What a nanobody needs to hold the acidic, tryptophan-flanked face of YbeY

A tryptophan in a loop is the most distinctive residue of this site: large, flat and aromatic, it has a second loop tryptophan for company and acidic side chains nearby. The target is the endoribonuclease YbeY from Synergistales, of which the sequence below may be a single domain. YbeY is a conserved bacterial protein linked to ribosomal RNA maturation. Every structure and outcome described here was computed by a prediction model; none was measured at the bench.

Target sequence: MEISLDVSGEEQVELAMGKPCPLEELRDLAHKIINKELNELVNGENDIKSIEVSLTFVGPDEIRELNREYRDTDEPTDVLSFPLWEGENGRFVVPSSDWGEIALGDIVICPNVVAEFAEKFGKRPEDELMLIYVHGLLHLLGYDHATPEEEAVMWRKQAEYLSKGEGDI

The binder is a nanobody of 119 residues, numbered here simply by position along the chain, as is the target.

Starting binder sequence: EVQLLESGGGLVQPGGSLRLSCAASGRTSGIPIKAWFRQAPGKERELVSEISYFGRTNYADSVKGRFTISRDNSKNTLYLQMNSLKPEDTAVYYCNAKKNYGGEEYDYWGQGTLVTVSS

A model of the two together, with the target as the first chain:
């Protein structure tokens, strides 16, 4: 199964955080998460050949406008996710064998807000970026945090995927 | 509240083309028109094509290469261009506007437009 991450606006990461966008790490993490989550869901019963995710980095003004339009909240936010594969109640709908190539949806991240949260929690900006990115990916796969049970699953998955890629050197 | 109205259906011969439109009215802000479904007589409704907020598209393999979804946000209108039509494309076609993220749930459907492909 081929997995692609289509990234735009990556210069916004360097502008906000002083470091280049970690594209290779973002792509590697997309491969890891999507392969694991979908293999568990489909049990190898479909012929998905490729999966695409759209990731766009934007500034605070643009994400504020998106948040106002999409969530009725006139404030900047760190991430917005726009899933395509959702059923009733926003759950991920497993693609049938009639779907060989699919796009999961869009993730939009504001690195400025991510950097502010990193400072607030005493974390490196790149670590917070990875957390927020994983959060956005899990939303495209139908995870949510509207209930305490859902929130616990979400936090566990985020911790699982983030604990393996980070060497402390 | 959002209301969706499909149009452009009709009777067409195999190999023909039709263009479906879905116009949204009412308070449509933040609730994108995103998908076309179809339902043949005696069958379950099935997803045909969808388009993400940022324009990424999905097509069922049975229509890929023949159908094209597009959206004009300035007119709040979703389109489905259907080319090389086959008898098995005969169905009522429905558009869908949906938002199920962040604790808000909106799921609007049109009344449908009939497409008949018959020799």
């Amino acid at each position: 199964m081929e997995i692609s991450l289509d990234v735009s606006g990556e210069e916004q990461v360097e502008l906000a955080m002083g470091k280049p966008c970690p594209l290779e790490e973002l792509r590697d993490l997309a491969h890891k998460i999507i392969n694991k989550e979908l293999n568990e869901l489909v049990n190898g019963e479909n012929d998905i050949k490729s999966i695409e995710v759209s990731l766009t980095f934007v500034g605070p003004d643009e994400i504020r406008e998106l948040n106002r339009e999409y969530r009725d909240t006139d404030e900047p936010t760190d991430v917005l996710s726009f899933p395509l594969w959702e059923g009733e109640n926003g759950r991920f709908v497993v693609p049938s064998s009639d779907w060989g190539e699919i796009a999961l949806g869009d993730i939009v991240i504001c690195p400025n807000v991510v950097a502010e949260f990193a400072e607030k929690f005493g974390k490196r900006p790149e670590d917070e970026l990875m957390l927020i990115y994983v959060h956005g990916l899990l939303h495209l796969l139908g995870y949510d945090h509207a209930t305490p049970e859902e929130e616990a699953v979400m936090w566990r998955k985020q911790a699982e995927y983030l604990s393996k890629g980070e060497g402390d050197i | 509240e959002v209301q969706l109205l499909e149009s452009g259906g009709g009777l067409v011969q195999p190999g023909g083309s039709l263009r479906l439109s879905c116009a949204a009215s009412g308070r449509t802000s933040g609730i994108p028109i995103k998908a076309w479904f179809r339902q043949a007589p005696g069958k379950e409704r099935e997803l045909v094509s969808e388009i993400s907020y940022f324009g990424r598209t999905n097509y069922a393999d049975s229509v890929k290469g023949r159908f094209t979804i597009s959206r004009d946000n300035s007119k709040n209108t979703l389109y489905l261009q259907m080319n090389s039509l086959k008898p098995e494309d005969t169905a009522v076609y429905y558009c869908n506007a949906k938002k199920n993220y962040g604790g808000e749930e909106y799921d609007y459907w049109g009344q449908g437009t009939l497409v008949t492909v018959s020799s």

The two tryptophans are Trp85 and Trp99 of the target. In the starting model, binder residues Leu47 and Asn58 lay against both. Nonpolar target residues Leu66, Phe82, Leu84 and Val108 formed a second patch, met mostly by the second binding loop, CDR2. Around these lay the acids Asp6, Glu52, Glu69, Glu86, Glu101 and Asp106. Binder Arg56 formed salt bridges with Asp6 and Glu52, and binder Lys64 formed one with Glu101. Each candidate below was built on the running best, which was at first this starting design.

The first candidate carried two edits, Ser29 to Arg in CDR1 and Glu50 to Trp in CDR2. It came out far behind in the prediction, and the starting design stayed the running best. Ser29 had only grazed the target's Glu69, and Arg29 found no lasting partner despite its opposite charge. Glu50 had rested on the target's Leu84; Trp50 covered Leu84, Ala103, Gly105 and Asp106. The whole pose shifted, however, and the neighboring Ser52 lost both its contact with Leu84 and its hydrogen bond to Asp106. The bulk of Trp50 may have forced the shift, but with two edits made together the blame can't be assigned.

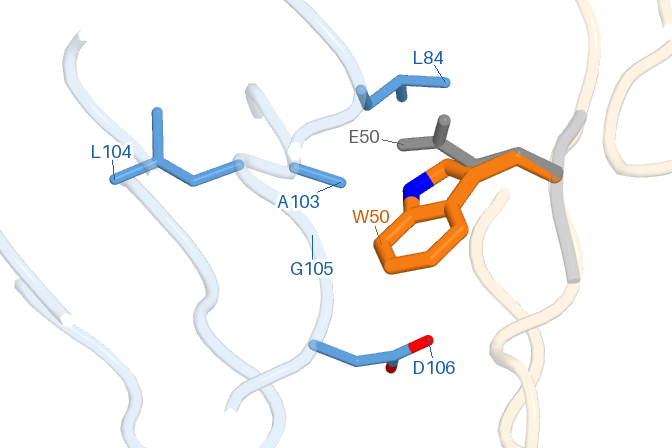
Glu50 to Trp, with the old side chain in gray, the new one in orange and target residues Leu84, Ala103, Leu104, Gly105 and Asp106 in blue; the old binder is laid onto the new pose. In every panel, a dashed line is a polar contact in that particular model; the discussion ignores those that don't recur across predictions.

Next came Tyr53 to Pro, in CDR2. This candidate was a better predicted binder, and Pro53 was carried forward. Tyr53 had touched the target's Leu66 and Phe82, with a hydrogen bond to Glu69 and another from its backbone to Asp106. Pro53 made neither bond, and sat instead against Tyr70 and Phe82. Elsewhere, Ser29 gained a hydrogen bond to Asp72 and Asn100 one to Glu86, while Lys99 lost its bond to the backbone of Tyr70. A plausible inference is that a small nonpolar side chain suited the space beside these two aromatic residues better than a large one.

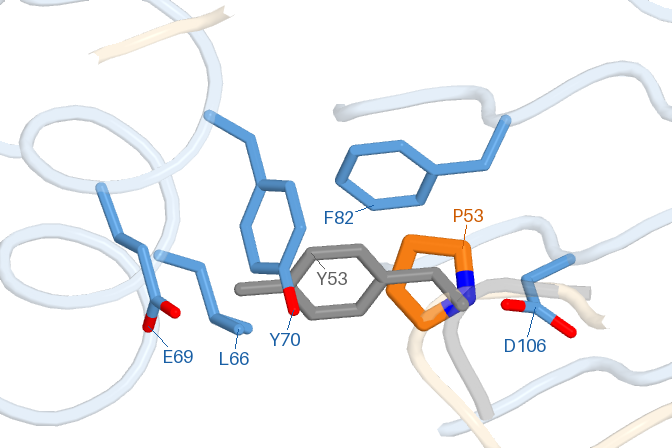
Tyr53 to Pro, shown with target residues Leu66, Glu69, Tyr70, Phe82 and Asp106.

The third candidate changed Lys99 to Val, in CDR3. By the model it was far less likely to bind, so Lys99 stayed. In the running best, Lys99 had no lasting contact with the target, and for the Val99 variant the model gave no placement on the target that could be trusted. The contacts therefore don't explain the size of the drop.

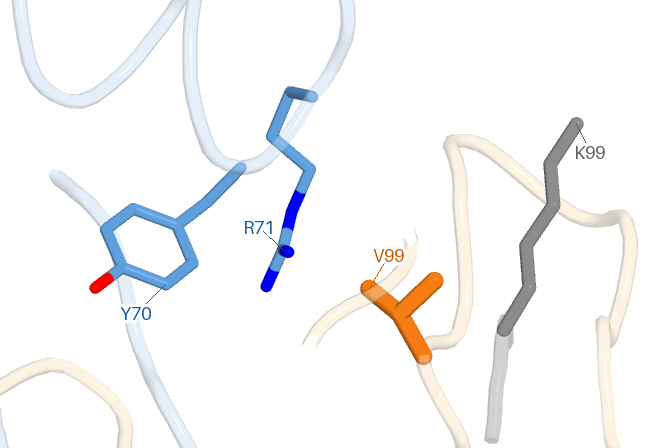
Lys99 to Val, with the variant laid onto the earlier design's pose, near target residues Tyr70 and Arg71.

In the following candidate, Thr57 at the edge of CDR2 became Ile. The modelled interaction got weaker, and the edit was dropped. Both the old and the new side chain only brushed the target's Ala103, and no other contact changed noticeably. Ile is greasier and larger than Thr, but nothing in the contacts accounts for the result.

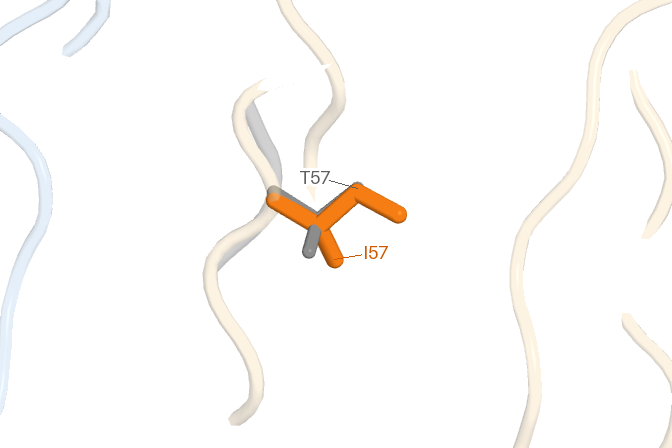
Thr57 to Ile, a position with no target residue close enough to be drawn.

Two CDR1 edits were then made together: Ser29 to Thr and Lys34 to Arg. The pair scored below the running best and wasn't kept. Thr29 touched the target's Glu69 and Asp72 but lost the hydrogen bond that Ser29 had made to Asp72. Lys34 had held a salt bridge with Glu86, whereas Arg34 merely skimmed Leu84. Lys64 also lost its salt bridge with Glu101. Losing charge pairs on an acidic surface is a likely part of the cause, though the two edits weren't separated. Arg keeps the positive charge of Lys, so charge alone evidently didn't preserve the contact.

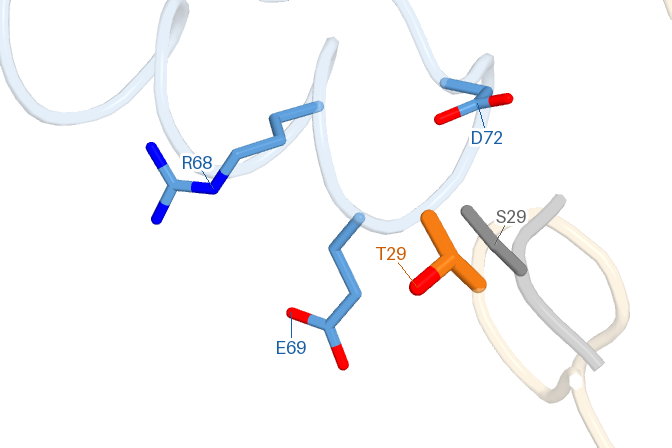
Ser29 to Thr, shown with target residues Arg68, Glu69 and Asp72.

Phe54 to Leu, in the middle of CDR2, was the next edit. This candidate came out ahead in the prediction, and Leu54 joined Pro53 in the running best. Phe54 had sat among the target's Thr56, Leu66, Asp106 and Val108. Leu54 kept all four, added Phe82, and preserved the backbone hydrogen bond to Asp106. Nearby, Arg56 gained a hydrogen bond to Ser54 of the target. The smaller, still nonpolar side chain probably fitted this patch more comfortably.

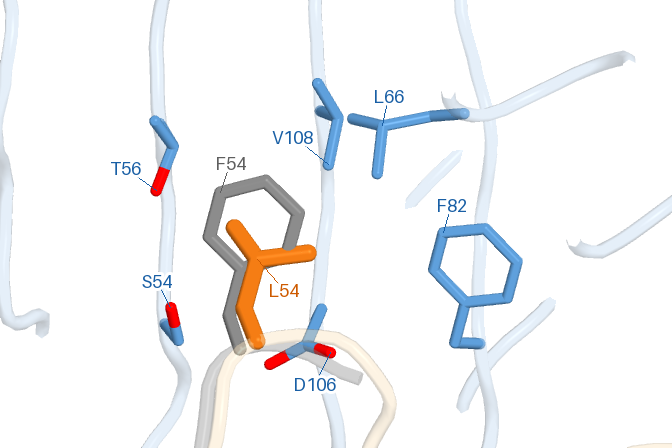
Phe54 to Leu, shown with target residues Ser54, Thr56, Leu66, Phe82, Asp106 and Val108.

Another pair followed: Pro32 to Asp in CDR1 and Gly102 to Asp in CDR3. Together they made a better predicted binder, and both were carried forward. Asp32 lay against the target's Tyr70, just as Pro32 had, and neither Gly102 nor Asp102 had a lasting contact. The visible gains were elsewhere: Lys34 formed a hydrogen bond to the backbone of Pro83, Glu50 formed one to the backbone of Trp85, and Asn100 settled against Arg71 while giving up its bond to Glu86. How the edits led to these changes isn't clear, and neither can be credited alone.

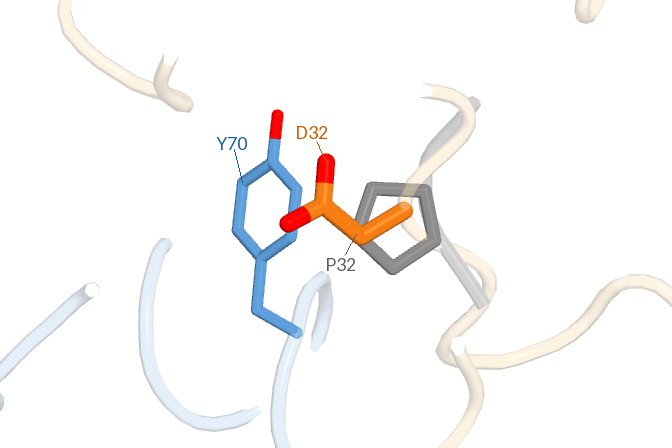
Pro32 to Asp, shown with target residue Tyr70.

Lys99 to Val was then tried again, this time with Asp107 to Trp, also in CDR3. The prediction put this candidate about level with the running best, which was left unchanged. Val99, like Lys99, had no lasting contact. Asp107 had only grazed Gly87 and Glu88 of the target, while Trp107 covered Glu86, Asn89 and Gly90. Binder Arg45 and Lys98 also gained salt bridges, with Glu88 and Glu86. So the extra contact brought no predicted advantage, and the heavy loss seen earlier with Val99 didn't recur in this setting.

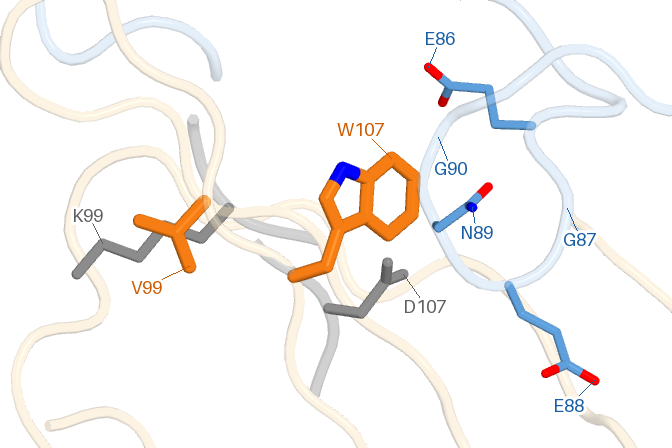
Asp107 to Trp and Lys99 to Val, shown with target residues Glu86, Gly87, Glu88, Asn89 and Gly90.

The edit Ser52 to Thr, in CDR2, came next. It made a poorer predicted binder, and Ser52 was retained. Thr52 kept the contact with the target's Leu84 and the hydrogen bond to Asp106, and even touched Asp106 more fully. The losses were around it: Leu54 lost its backbone hydrogen bond to Asp106, and Asn73 lost its bond to Glu69. The extra methyl group of Thr may have crowded a tight spot.

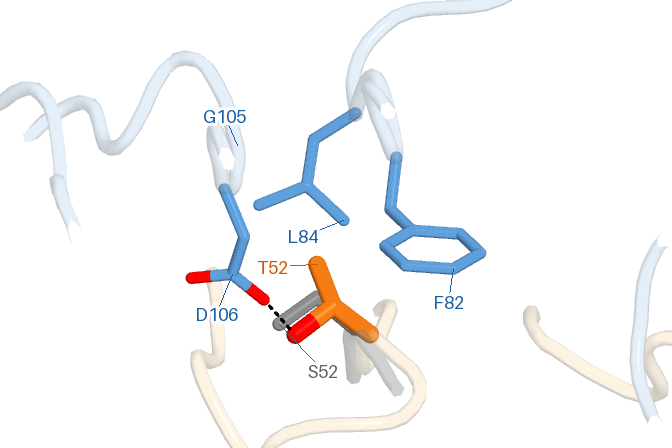
Ser52 to Thr, shown with target residues Phe82, Leu84, Gly105 and Asp106.

Asn58 to Thr, at the far end of CDR2, gave a candidate that fell far below the running best, so Asn58 remained. Asn58 had lain against Trp85, Trp99 and Ala103 of the target and formed a hydrogen bond to the backbone of Ala103. Thr58 touched only Leu84 and Trp85, without that bond. Glu50 and Leu54 also lost hydrogen bonds, and a new salt bridge between Arg56 and Asp106 didn't make up for it. The shorter Thr probably couldn't do the work of Asn's longer amide side chain.

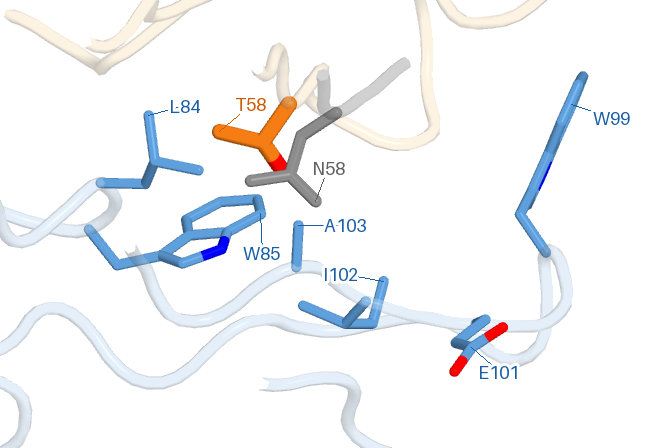
Asn58 to Thr, shown with target residues Leu84, Trp85, Trp99, Glu101, Ile102 and Ala103.

Two CDR3 edits were paired next, Lys98 to Arg and Asn100 to Tyr. By the model, the result was less likely to bind, and neither edit was kept. On paper little was lost: Arg98 still touched the target's Glu86 and bonded to the backbone of Gly87, and it added a salt bridge with Glu86. Tyr100 rested on Arg71, as Asn100 had. The contacts don't explain the decline.

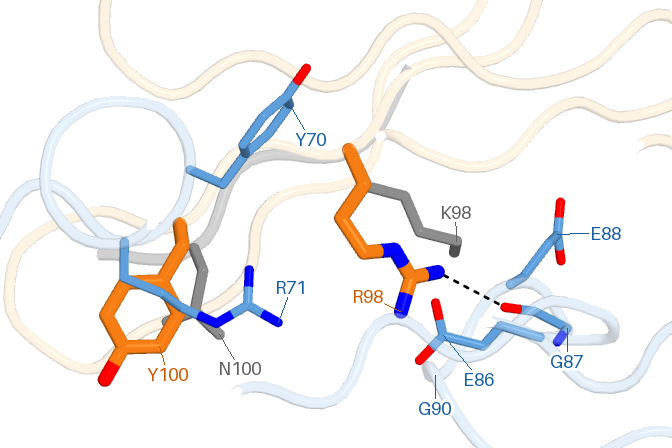
Lys98 to Arg and Asn100 to Tyr, shown with target residues Tyr70, Arg71, Glu86, Gly87, Glu88 and Gly90.

Asn100 to Tyr was then tested alone. The modelled interaction was essentially unchanged, and the running best stood. Tyr100 again lay against the target's Arg71, so the larger aromatic ring gained nothing visible. This suggests that the previous decline came from Arg98, either by itself or in combination with Tyr100.

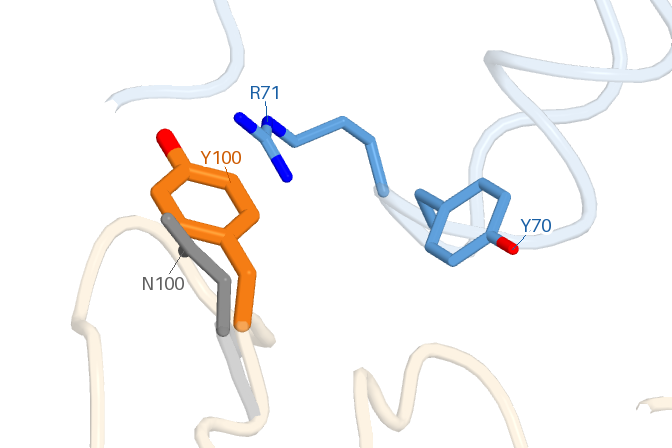
Asn100 to Tyr, shown with target residues Tyr70 and Arg71.

Asp107 to Pro, in CDR3, scored below the running best and was set aside. Pro107 only skimmed the target's Glu88 and Asn89, much as Asp107 had skimmed its own neighbors. Farther away, Lys34 lost its hydrogen bond to the backbone of Pro83 and Leu54 its contact with Phe82, although Lys98 gained a salt bridge with Glu86. Proline's rigidity may have disturbed the loop.

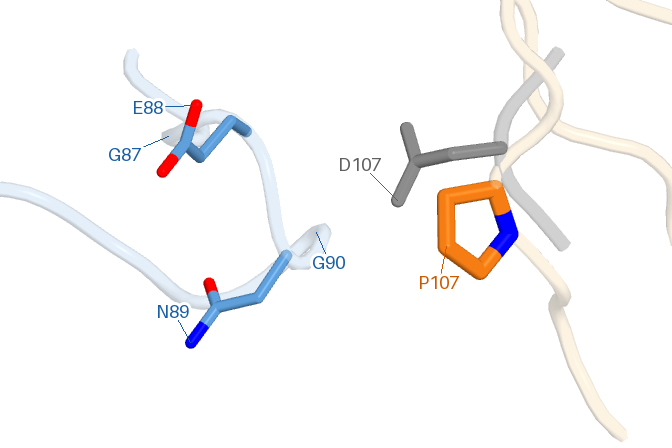
Asp107 to Pro, shown with target residues Gly87, Glu88, Asn89 and Gly90.

Asp107 to Trp was also tried by itself. It came out neither ahead nor behind in the prediction, and Asp107 stayed. Trp107 again covered the target's Glu86, Asn89 and Gly90, and Lys98 exchanged its looser contact with Glu86 for a salt bridge. More surface was touched, with no predicted benefit.

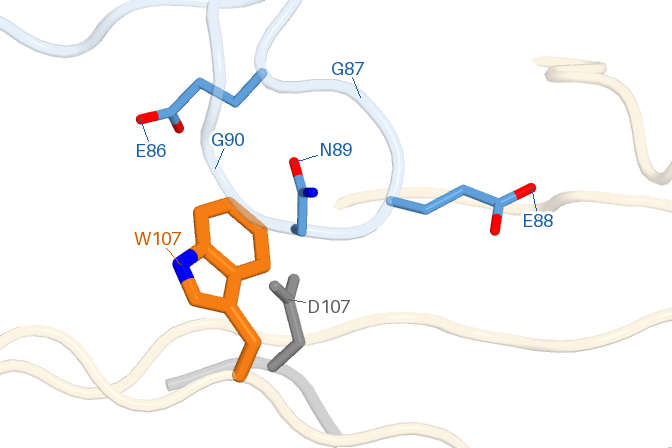
Asp107 to Trp, shown with target residues Glu86, Gly87, Glu88, Asn89 and Gly90.

Ile33 to Val in CDR1 was combined with the same Asp107 to Trp. Once more the candidate was about as likely to bind, by the model, as the running best, which wasn't replaced. Neither Ile33 nor Val33 had a lasting contact with the target, and Trp107 sat where it had before. Asp61 lost its hydrogen bonds to Asp98 and Gly100, while Asn100 gained one to the backbone of Tyr70. These mixed changes fit a level result.

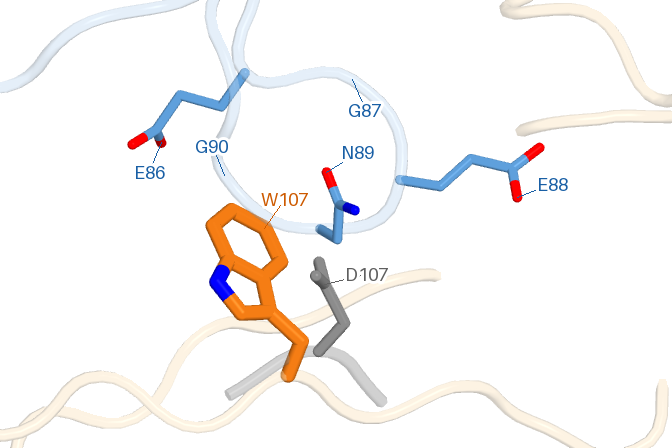
Asp107 to Trp, from the candidate that also carried Ile33 to Val, shown with target residues Glu86, Gly87, Glu88, Asn89 and Gly90.

The overall best was therefore the design with Pro53, Leu54, Asp32 and Asp102, predicted to be a far better binder than the starting design.

Final binder sequence: EVQLLESGGGLVQPGGSLRLSCAASGRTSGIDIKAWFRQAPGKERELVSEISPLGRTNYADSVKGRFTISRDNSKNTLYLQMNSLKPEDTAVYYCNAKKNYDGEEYDYWGQGTLVTVSS

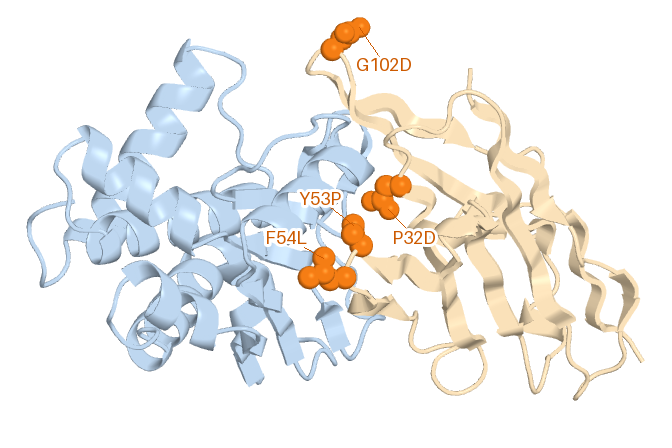
The whole final complex, with the target in pale blue, the binder in pale orange and the side chains that differ from the start as orange spheres.

What does this target want from a binder? The predictions favor a CDR2 that is compact and nonpolar at its tip, with Pro53 beside Tyr70 and Phe82, and Leu54 among Thr56, Leu66, Phe82, Asp106 and Val108. They favor small, polar Ser52 near Leu84 and Asp106, and Asn58 between the tryptophans and Ala103; Thr was predicted to be worse at both. Positive charge suits the acids: Arg56 meets Asp6 and Glu52, Lys64 meets Glu101, and Lys34 and Lys98 serve Glu86. Arg56 and Lys64 were never varied, so their importance is read from contacts alone. Arg looked a poor stand-in for Lys at 34 and 98, though each swap was made alongside another edit. Asp32 and Asp102 helped as a pair, for reasons the contacts leave open.

The predictions also advise against Ile57 and Pro107, and give reason for caution with a bulky Trp50, tested only together with Arg29. Val99 was costly in one background and harmless in another, so it supports no firm rule. Finally, Trp107 and Tyr100 show that a larger aromatic side chain at the edge can touch the target without improving the prediction: here, fit and well-placed polar contacts seemed to count for more than added surface.